# Reshaping a nanobody against a Naegleria thioredoxin domain-containing protein

The nanobody covers a patch of this Naegleria protein where two helices, bearing acidic and hydrophobic side chains, meet strands and short loops. All structures and binding outcomes here are computed predictions, not assay measurements.

Target: MLRQSSKLIKSVASKNLRITSLQTRFYASATSEHVISIKDDDHFIKHLKETTKPFIIDVYADWCGPCKMLGPILQNVVTEHNGKIELVTINSDNLPDLAGELGVEALPTLFFVQPGGKFVYRHVGFADKSNIQSLVKKHLLEGQ

Starting nanobody: EVQLVESGGGLVQAGGSLRLSCVASGIIDDNDILAWYRQPPGNERDWVATIFAGFPSYADSVKGRFTVSRDNAKNTLYLQMNSLEPEDTATYYCWDYFERIWGQGTLVTVSS

A model of the two together, with the target as the first chain:
Amino acid sequence: MLRQSSKLIKSVASKNLRITSLQTRFYASATSEHVISIKDDDHFIKHLKETTKPFIIDVYADWCGPCKMLGPILQNVVTEHNGKIELVTINSDNLPDLAGELGVEALPTLFFVQPGGKFVYRHVGFADKSNIQSLVKKHLLEGQ
Amino acid sequence: EVQLVESGGGLVQAGGSLRLSCVASGIIDDNDILAWYRQPPGNERDWVATIFAGFPSYADSVKGRFTVSRDNAKNTLYLQMNSLEPEDTATYYCWDYFERIWGQGTLVTVSS
């Protein structure tokens, strides 16, 4: 559906097209049903006020190596929970003021948010899938 | 529509303490992102501290000396300032991220 992100593909060297295509395909899949990429402050505020699901906020940057490893892990976790949780992504280069207002000093930073925009936990740095699933269970699904 | 009013500023000796208050005219809760900024004389406004949902964050220059907190029942944001230094002299403002509003500020002067 979003395979028309040719602008991004053209900015990457052509000899790496297969790797870039796989990354683009993962990002296109990540912007699907359970993943929300924040466009601006109004979009973020609206989502916090309107969502009825718990979610993880991933504050990242495109140049951040650990962020690139974390993205697919977060998407796997969200997929395994069948829409019970969402993934919200904030690109700190596109939204530096929002990242600053959230107190983000290192990348990646994850926030765990219950319905109604209730921030319950912050994790700074990389986390593997086992750690993320544990945090999801403890902070987003406990008492279910 | 929502207003923020800071108070608690004044003159204090170096090493002293002050507690600033910021009262909101509307209801605040754990979902609000509230911050303190300061503007030293002749300089730009600098971030000091943010609090939301019990997650405080601080500028390096104030870590260990300042504490941000909130009392939702009173619609009030606080900044406890300890071990004050002359470099902390500034007008202190509170900021509500969602409403995009500033308070009018309260002056803190730290004398040596």

Numbering is sequential along each chain, not by antibody convention. Each step alters the parent, the best design so far. Substituted residues belong to the binder, and the partners they touch to the target.

## Step 1: Y97L/R100K

Problem: In CDR3, Tyr97 hydrogen-bonds to target Asp41 and lies against Phe44, Ile45, Leu98 and Glu101; Arg100 pairs with Asp41. Is Y97L/R100K predicted to be good or bad for binding?

Solution: Neither, by prediction, so the parent stays. Leu97 retains Phe44 and Ile45, while Lys100 pairs with Asp42 and touches Ile45, perhaps offsetting lost contacts.

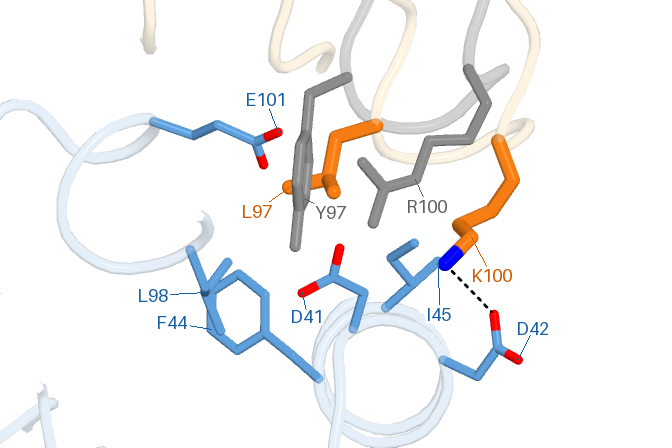
Y97L/R100K appears beside target Asp41, Asp42 and Ile45, with old side chains gray, new ones orange and target residues blue. In every panel, a dashed line is a polar contact in that particular model; the text follows the consensus of the predictions, so the two can differ.

## Step 2: A53P/S57D

Problem: In CDR2, Ala53 grazes target Phe119; Ser57 touches Gly103 and hydrogen-bonds to Arg122. Would A53P/S57D be expected to raise or lower binding?

Solution: Likely neither, and the parent stays. The variant cannot be placed reliably, leaving its contacts unknown.

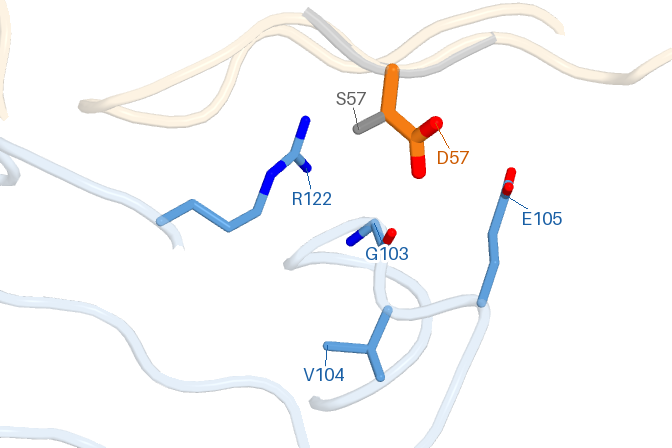
S57D is overlaid on the parent's pose near target Gly103 and Arg122.

## Step 3: I33V/F52Y

Problem: CDR1's Ile33 skims target Glu101 and Leu102; CDR2's Phe52 rests against Leu102, Phe111 and Phe119. Is I33V/F52Y worth making?

Solution: Probably not; predicted binding falls. The pose is uncertain, but tyrosine's hydroxyl may suit that oily patch poorly.

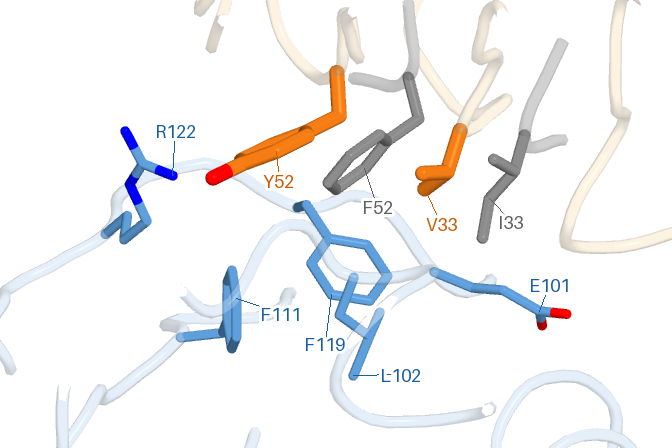
I33V/F52Y is shown with target Leu102, Phe111 and Phe119.

## Step 4: F52G/F55Y/Y97H

Problem: Phe52 covers that patch, CDR2's Phe55 meets target Arg122, and Tyr97 spans both helices. Good or bad: F52G/F55Y/Y97H?

Solution: Bad, by prediction. No dependable pose emerges; losing hydrophobic packing at 52 and 97 is a plausible cause.

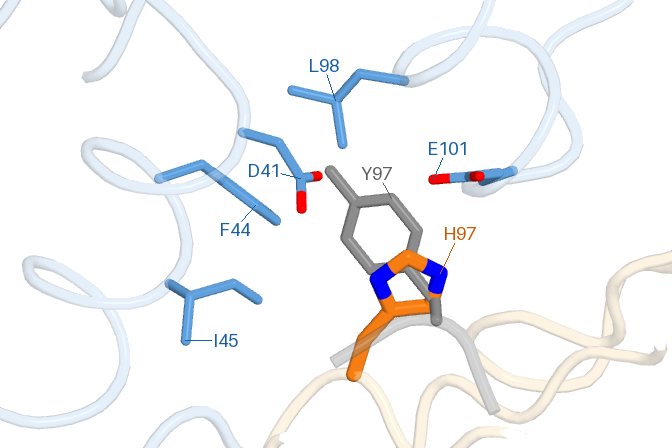
Y97H is shown with target Asp41, Phe44 and Ile45.

## Step 5: F52K/F98R

Problem: Phe52 occupies the oily patch, and CDR3's Phe98 touches target Leu48. Is F52K/F98R predicted to raise or lower binding?

Solution: It is expected to lower it. The pose is unresolved, but both substitutions bring charge toward nonpolar surfaces, probably a poor match.

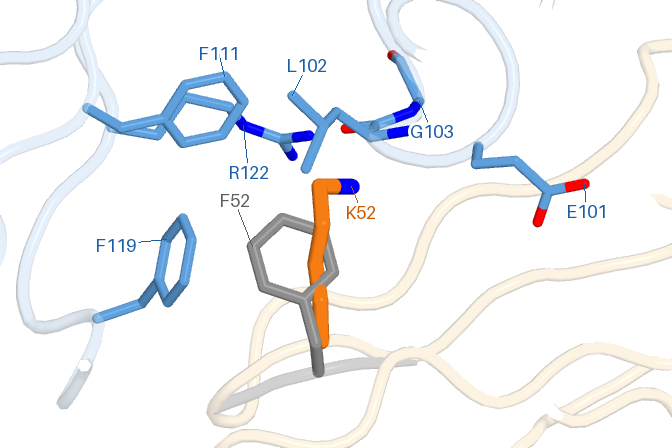
F52K is overlaid on the parent's pose near target Leu102, Phe111 and Phe119.

## Step 6: D29Q/D30E

Problem: CDR1's Asp29 and Asp30 make no lasting target contact. Is D29Q/D30E worthwhile?

Solution: Probably, yes. A large gain is predicted, and this becomes the parent. Neither new residue holds the target, so direct contacts cannot explain it. The pose shifts, however: binder Asn31 and Thr50 hydrogen-bond to the backbones of target Leu48 and Glu101, respectively, although binder Asp60 approaches the like-charged Glu105.

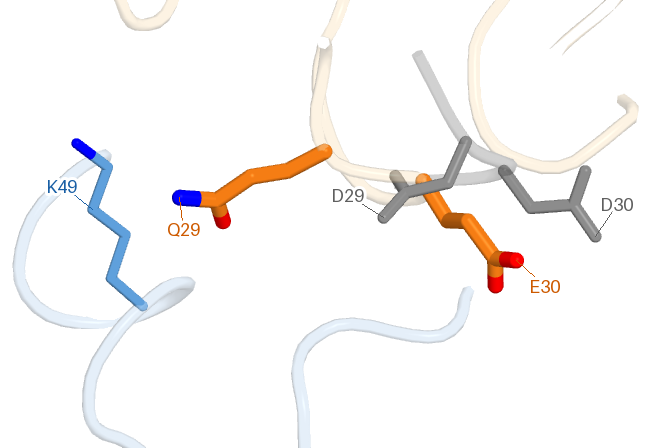
D29Q/D30E is shown with target Lys49.

## Step 7: A53S/S57A

Problem: Ala53 now rests on target Phe119; Ser57 brushes Leu102, Gly103 and Arg122. Good or bad: A53S/S57A?

Solution: Good, by prediction, and both carry forward. Binder Ser53 and Gly54 hydrogen-bond to Phe119's backbone. Fastening CDR2 to this strand may outweigh the framework's lost bonds to target Glu101 and Glu105.

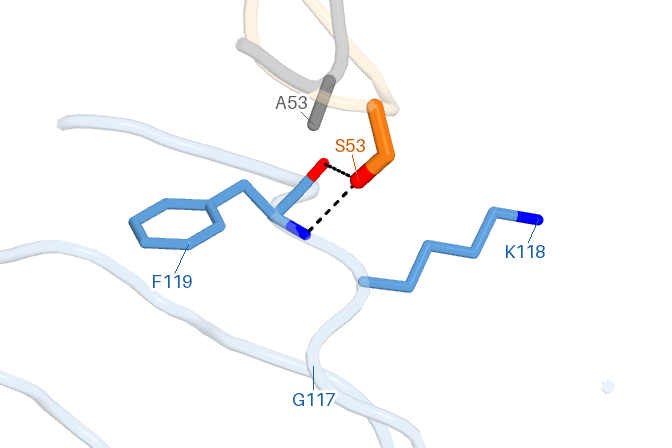
A53S is shown with target Lys118 and Phe119.

## Step 8: N31D/Y58M

Problem: CDR1's Asn31 now hydrogen-bonds to target Gly116's backbone and touches Gly117; CDR2's Tyr58 grazes Glu105. Would N31D/Y58M be expected to strengthen or weaken binding?

Solution: Weaken it greatly, by prediction. Asp31 touches Lys118 instead, while Met58 still grazes Glu105. Aspartate lacks asparagine's donor amide, possibly explaining the missing bond.

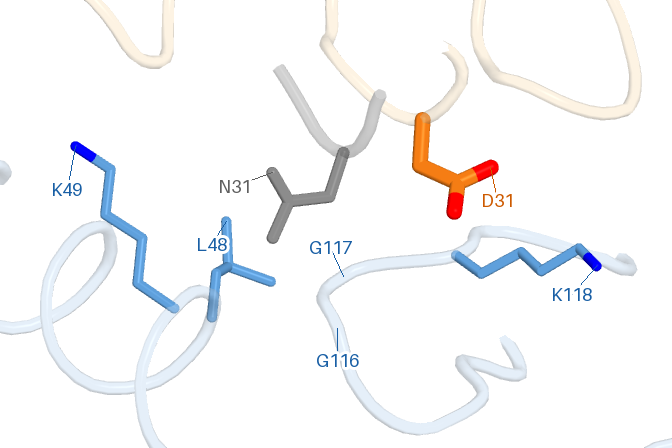
N31D is shown with target Gly116, Gly117 and Lys118.

## Step 9: F52L/F98Y/R100K

Problem: Phe52 contacts target Leu102, Phe111 and Phe119; Phe98 meets Ile45, Leu48 and Lys49; Arg100 now pairs with Asp42. Is F52L/F98Y/R100K worth trying?

Solution: Probably, yes; predicted binding improves, and all three carry forward. These positions keep their partners except Leu102, while framework Tyr37 and Lys63 regain bonds to target Glu101 and Glu105. The binder may seat better, though no single substitution can be credited.

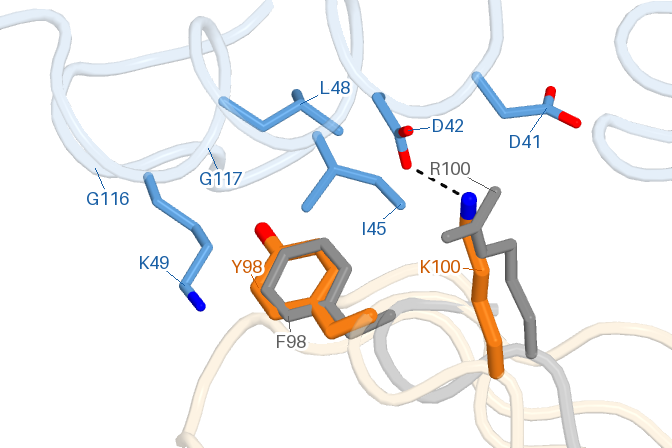
F98Y/R100K is shown with target Asp42, Ile45, Leu48 and Lys49.

## Step 10: I33W/F55M/A57S

Problem: Ile33 touches target Phe119, Phe55 covers Phe111 and Phe119 through Arg122, and Ala57 makes only glancing contacts. Good or bad: I33W/F55M/A57S?

Solution: Very bad, by prediction. Trp33 reaches both helices, Met55 keeps only Phe119 and Tyr121, and Ser57 remains peripheral. Tryptophan's bulk may drive the accompanying shift, which detaches binder Asn31.

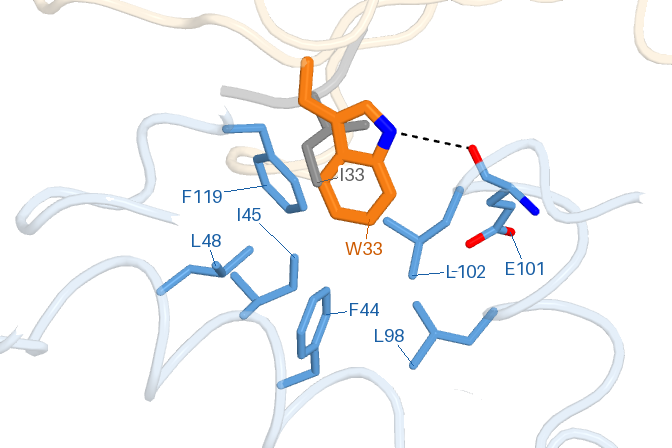
I33W is shown with target Phe44, Leu48, Glu101 and Phe119.

## Step 11: P56A/Y97E

Problem: CDR2's Pro56 skims target Arg122, while Tyr97 bridges the helices. Is P56A/Y97E expected to raise or lower binding?

Solution: It is predicted to lower it sharply. The binder sits differently, with Glu97 against target Tyr121 and Ala56 free. Target Asp41 and Glu101 plausibly repel glutamate from the original site.

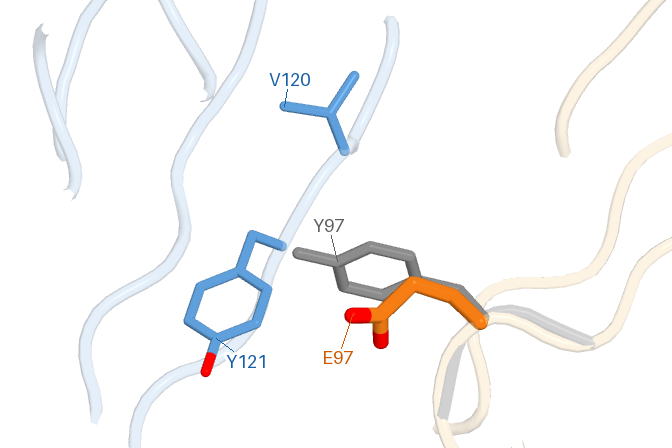
Y97E appears near target Val120 and Tyr121, with the parent overlaid on the new pose.

## Step 12: S53I/Y98F

Problem: Ser53 touches target Lys118 and bonds to Phe119's backbone; Tyr98 lies along Ile45, Leu48 and Lys49. Is S53I/Y98F worthwhile?

Solution: Probably not; predicted binding drops steeply. Phe98 keeps the same partners, but Ile53 loses the backbone bond, making it the likelier cause.

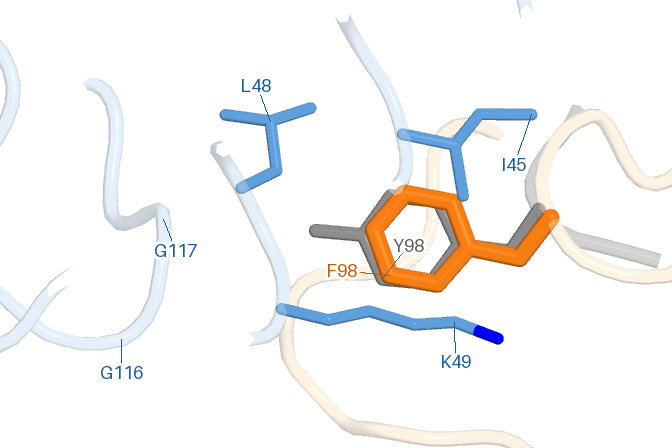
Y98F is shown with target Ile45, Leu48 and Lys49.

## Step 13: Q29M/Y98R

Problem: Gln29 brushes target Lys49, on the helix Tyr98 covers. Good or bad: Q29M/Y98R?

Solution: Bad, by prediction. Met29 has no stable partner. Arg98 keeps Lys49 and takes over from binder Asn31 in bonding to Gly116's backbone, but leaves Ile45 and Leu48, probably sacrificing useful hydrophobic packing.

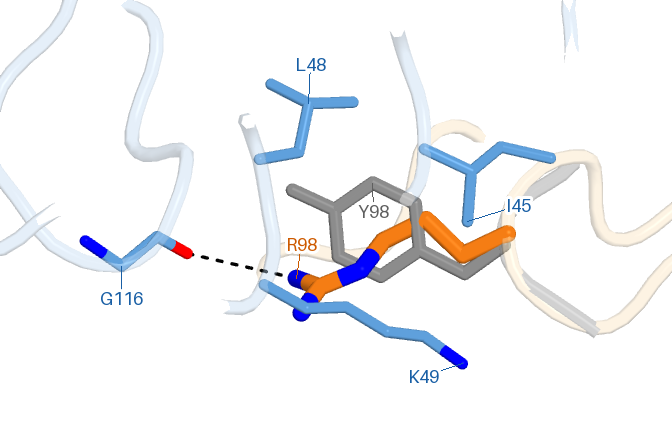
Y98R appears near target Leu48, Lys49 and Gly116, with the parent overlaid on the new pose.

## Step 14: T50P/Y58T

Problem: In CDR2, Thr50 hydrogen-bonds to target Glu101's backbone, and Tyr58 grazes Glu105. Would T50P/Y58T be predicted to raise or lower binding?

Solution: A large fall is expected. Pro50 loses that bond, Thr58 lacks a partner, and binder Ser53 and Gly54 lose their bonds to Phe119. Proline, which cannot donate hydrogen bonds, may also distort CDR2.

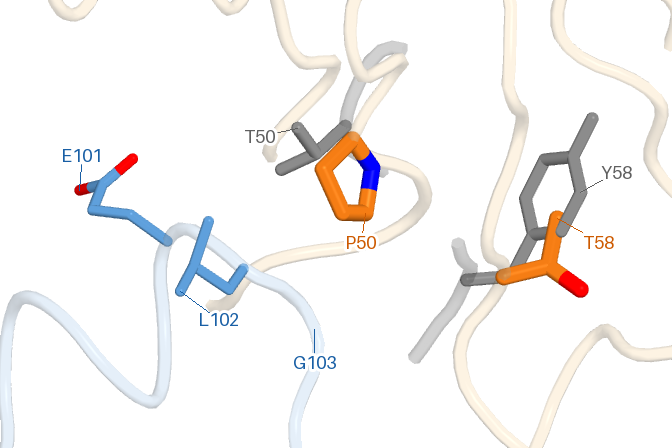
T50P/Y58T is shown with target Glu101, Leu102 and Gly103.

## Step 15: L52D/S53R

Problem: Leu52 nestles against target Phe111 and Phe119, while Ser53 bonds to Phe119's backbone. Is L52D/S53R worth making?

Solution: Probably not; binding is predicted to fall heavily. No pose is trustworthy, but burying charge and crowding the strand could both contribute.

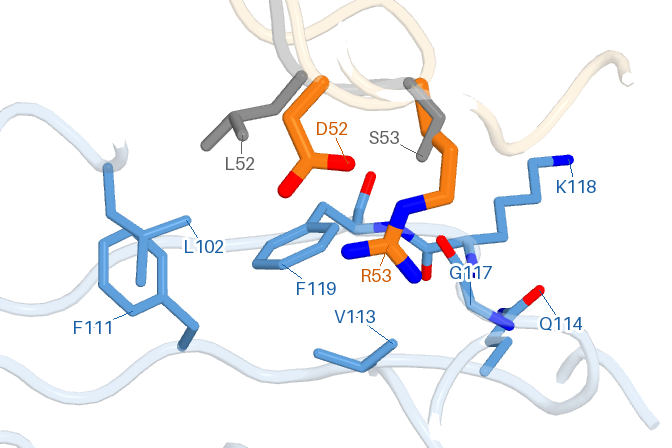
L52D/S53R is overlaid on the parent's pose near target Phe111, Lys118 and Phe119.

## Step 16: S53Y/W95Y/K100R

Problem: Ser53 bonds to target Phe119, CDR3's Trp95 to Glu101, and Lys100 to Asp42. Good or bad: S53Y/W95Y/K100R?

Solution: Very bad, by prediction. Arg100 keeps the salt bridge, but Tyr95 disengages. Tyr53 lies against Phe119 and Val120, and CDR2's bonds to that strand vanish, suggesting the ring is too bulky.

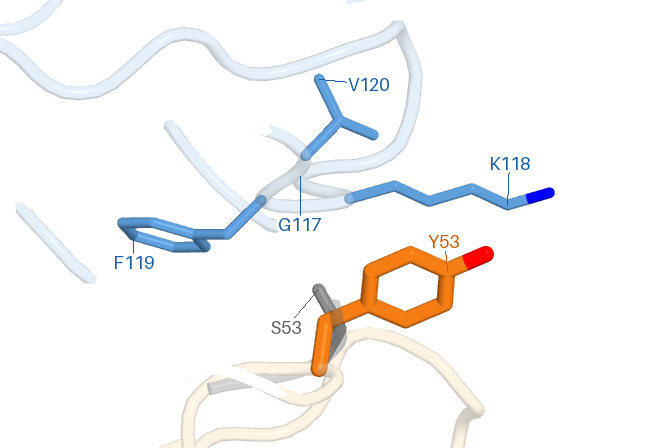
S53Y is shown with target Phe119 and Val120.

## Step 17: I33T/Y58G/Y98R

Problem: Ile33 meets target Phe119, Tyr58 skims Glu105, and Tyr98 covers Ile45, Leu48 and Lys49. Is I33T/Y58G/Y98R expected to strengthen or weaken binding?

Solution: It is predicted to weaken it greatly. Contacts cannot be assigned, though Arg98 again accompanies a decline, consistent with lost hydrophobic packing.

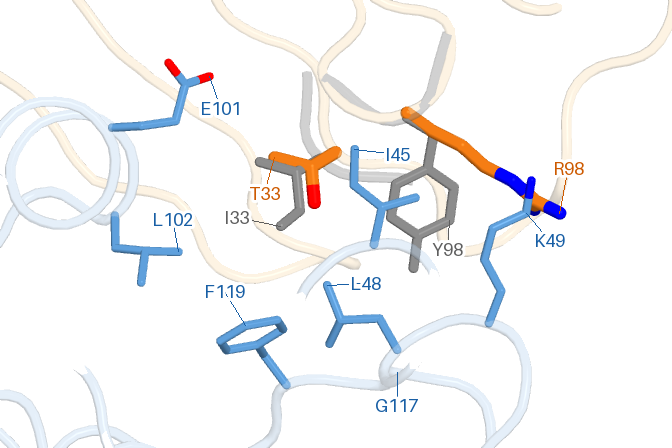
I33T/Y98R is overlaid on the parent's pose near target Ile45, Leu48 and Phe119.

## Step 18: W95Y/Y97S

Problem: Trp95 hydrogen-bonds to target Glu101; Tyr97 bonds to Asp41 and spans both helices. Is W95Y/Y97S worthwhile?

Solution: Probably not; a large loss is predicted. Tyr95 merely brushes Glu101. Ser97 bonds to Glu101 and touches Ile45, but seems too small to replace the ring against target Phe44 and Leu98.

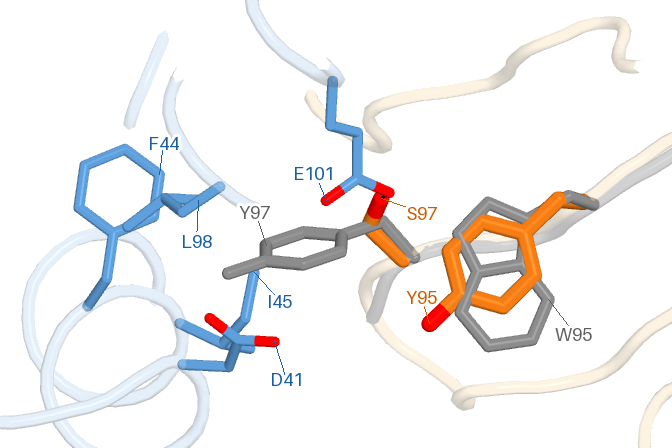
W95Y/Y97S is shown with target Phe44, Ile45 and Glu101.

## The design with D29Q/D30E/F52L/A53S/S57A/F98Y/R100K

The best design comes from step 9 and includes the substitutions of steps 6 and 7. It is predicted to bind far better than the start, with a confidently modelled interface.

Final nanobody: EVQLVESGGGLVQAGGSLRLSCVASGIIQENDILAWYRQPPGNERDWVATILSGFPAYADSVKGRFTVSRDNAKNTLYLQMNSLEPEDTATYYCWDYYEKIWGQGTLVTVSS

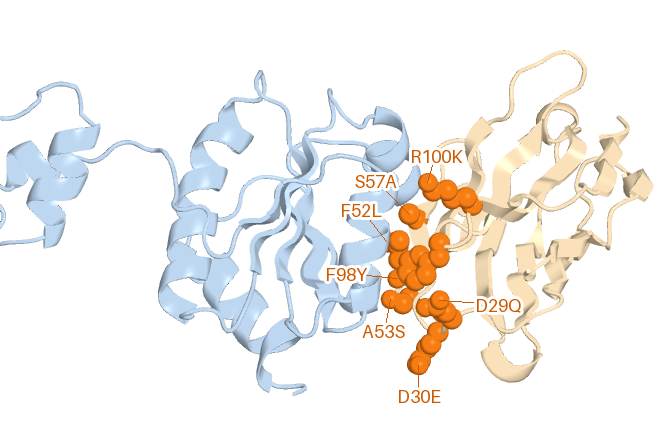
The final complex shows the target in pale blue, the binder in pale orange and substituted side chains as orange spheres.

## What this target wants

Against the helices, the predictions favor large, mostly nonpolar side chains at binder positions 97 and 98. Both are tyrosine in the best design, though Leu97 is tolerated alongside Lys100. A positive residue at 100 pairs with target Asp42, while binder Tyr37, Thr50 and Trp95 hydrogen-bond to Glu101.

Along the strands, they favor hydrophobic binder residues at 33, 52 and 55, a small serine at 53 that joins Gly54 in bonding to target Phe119's backbone, and Asn31 reaching target Gly116.

They disfavor charge at binder position 52, bulk at 33 or 53, aspartate at 31, proline at 50, glutamate or serine at 97, and arginine at 98. Because substitutions always arrive together here, each single-position preference remains an inference.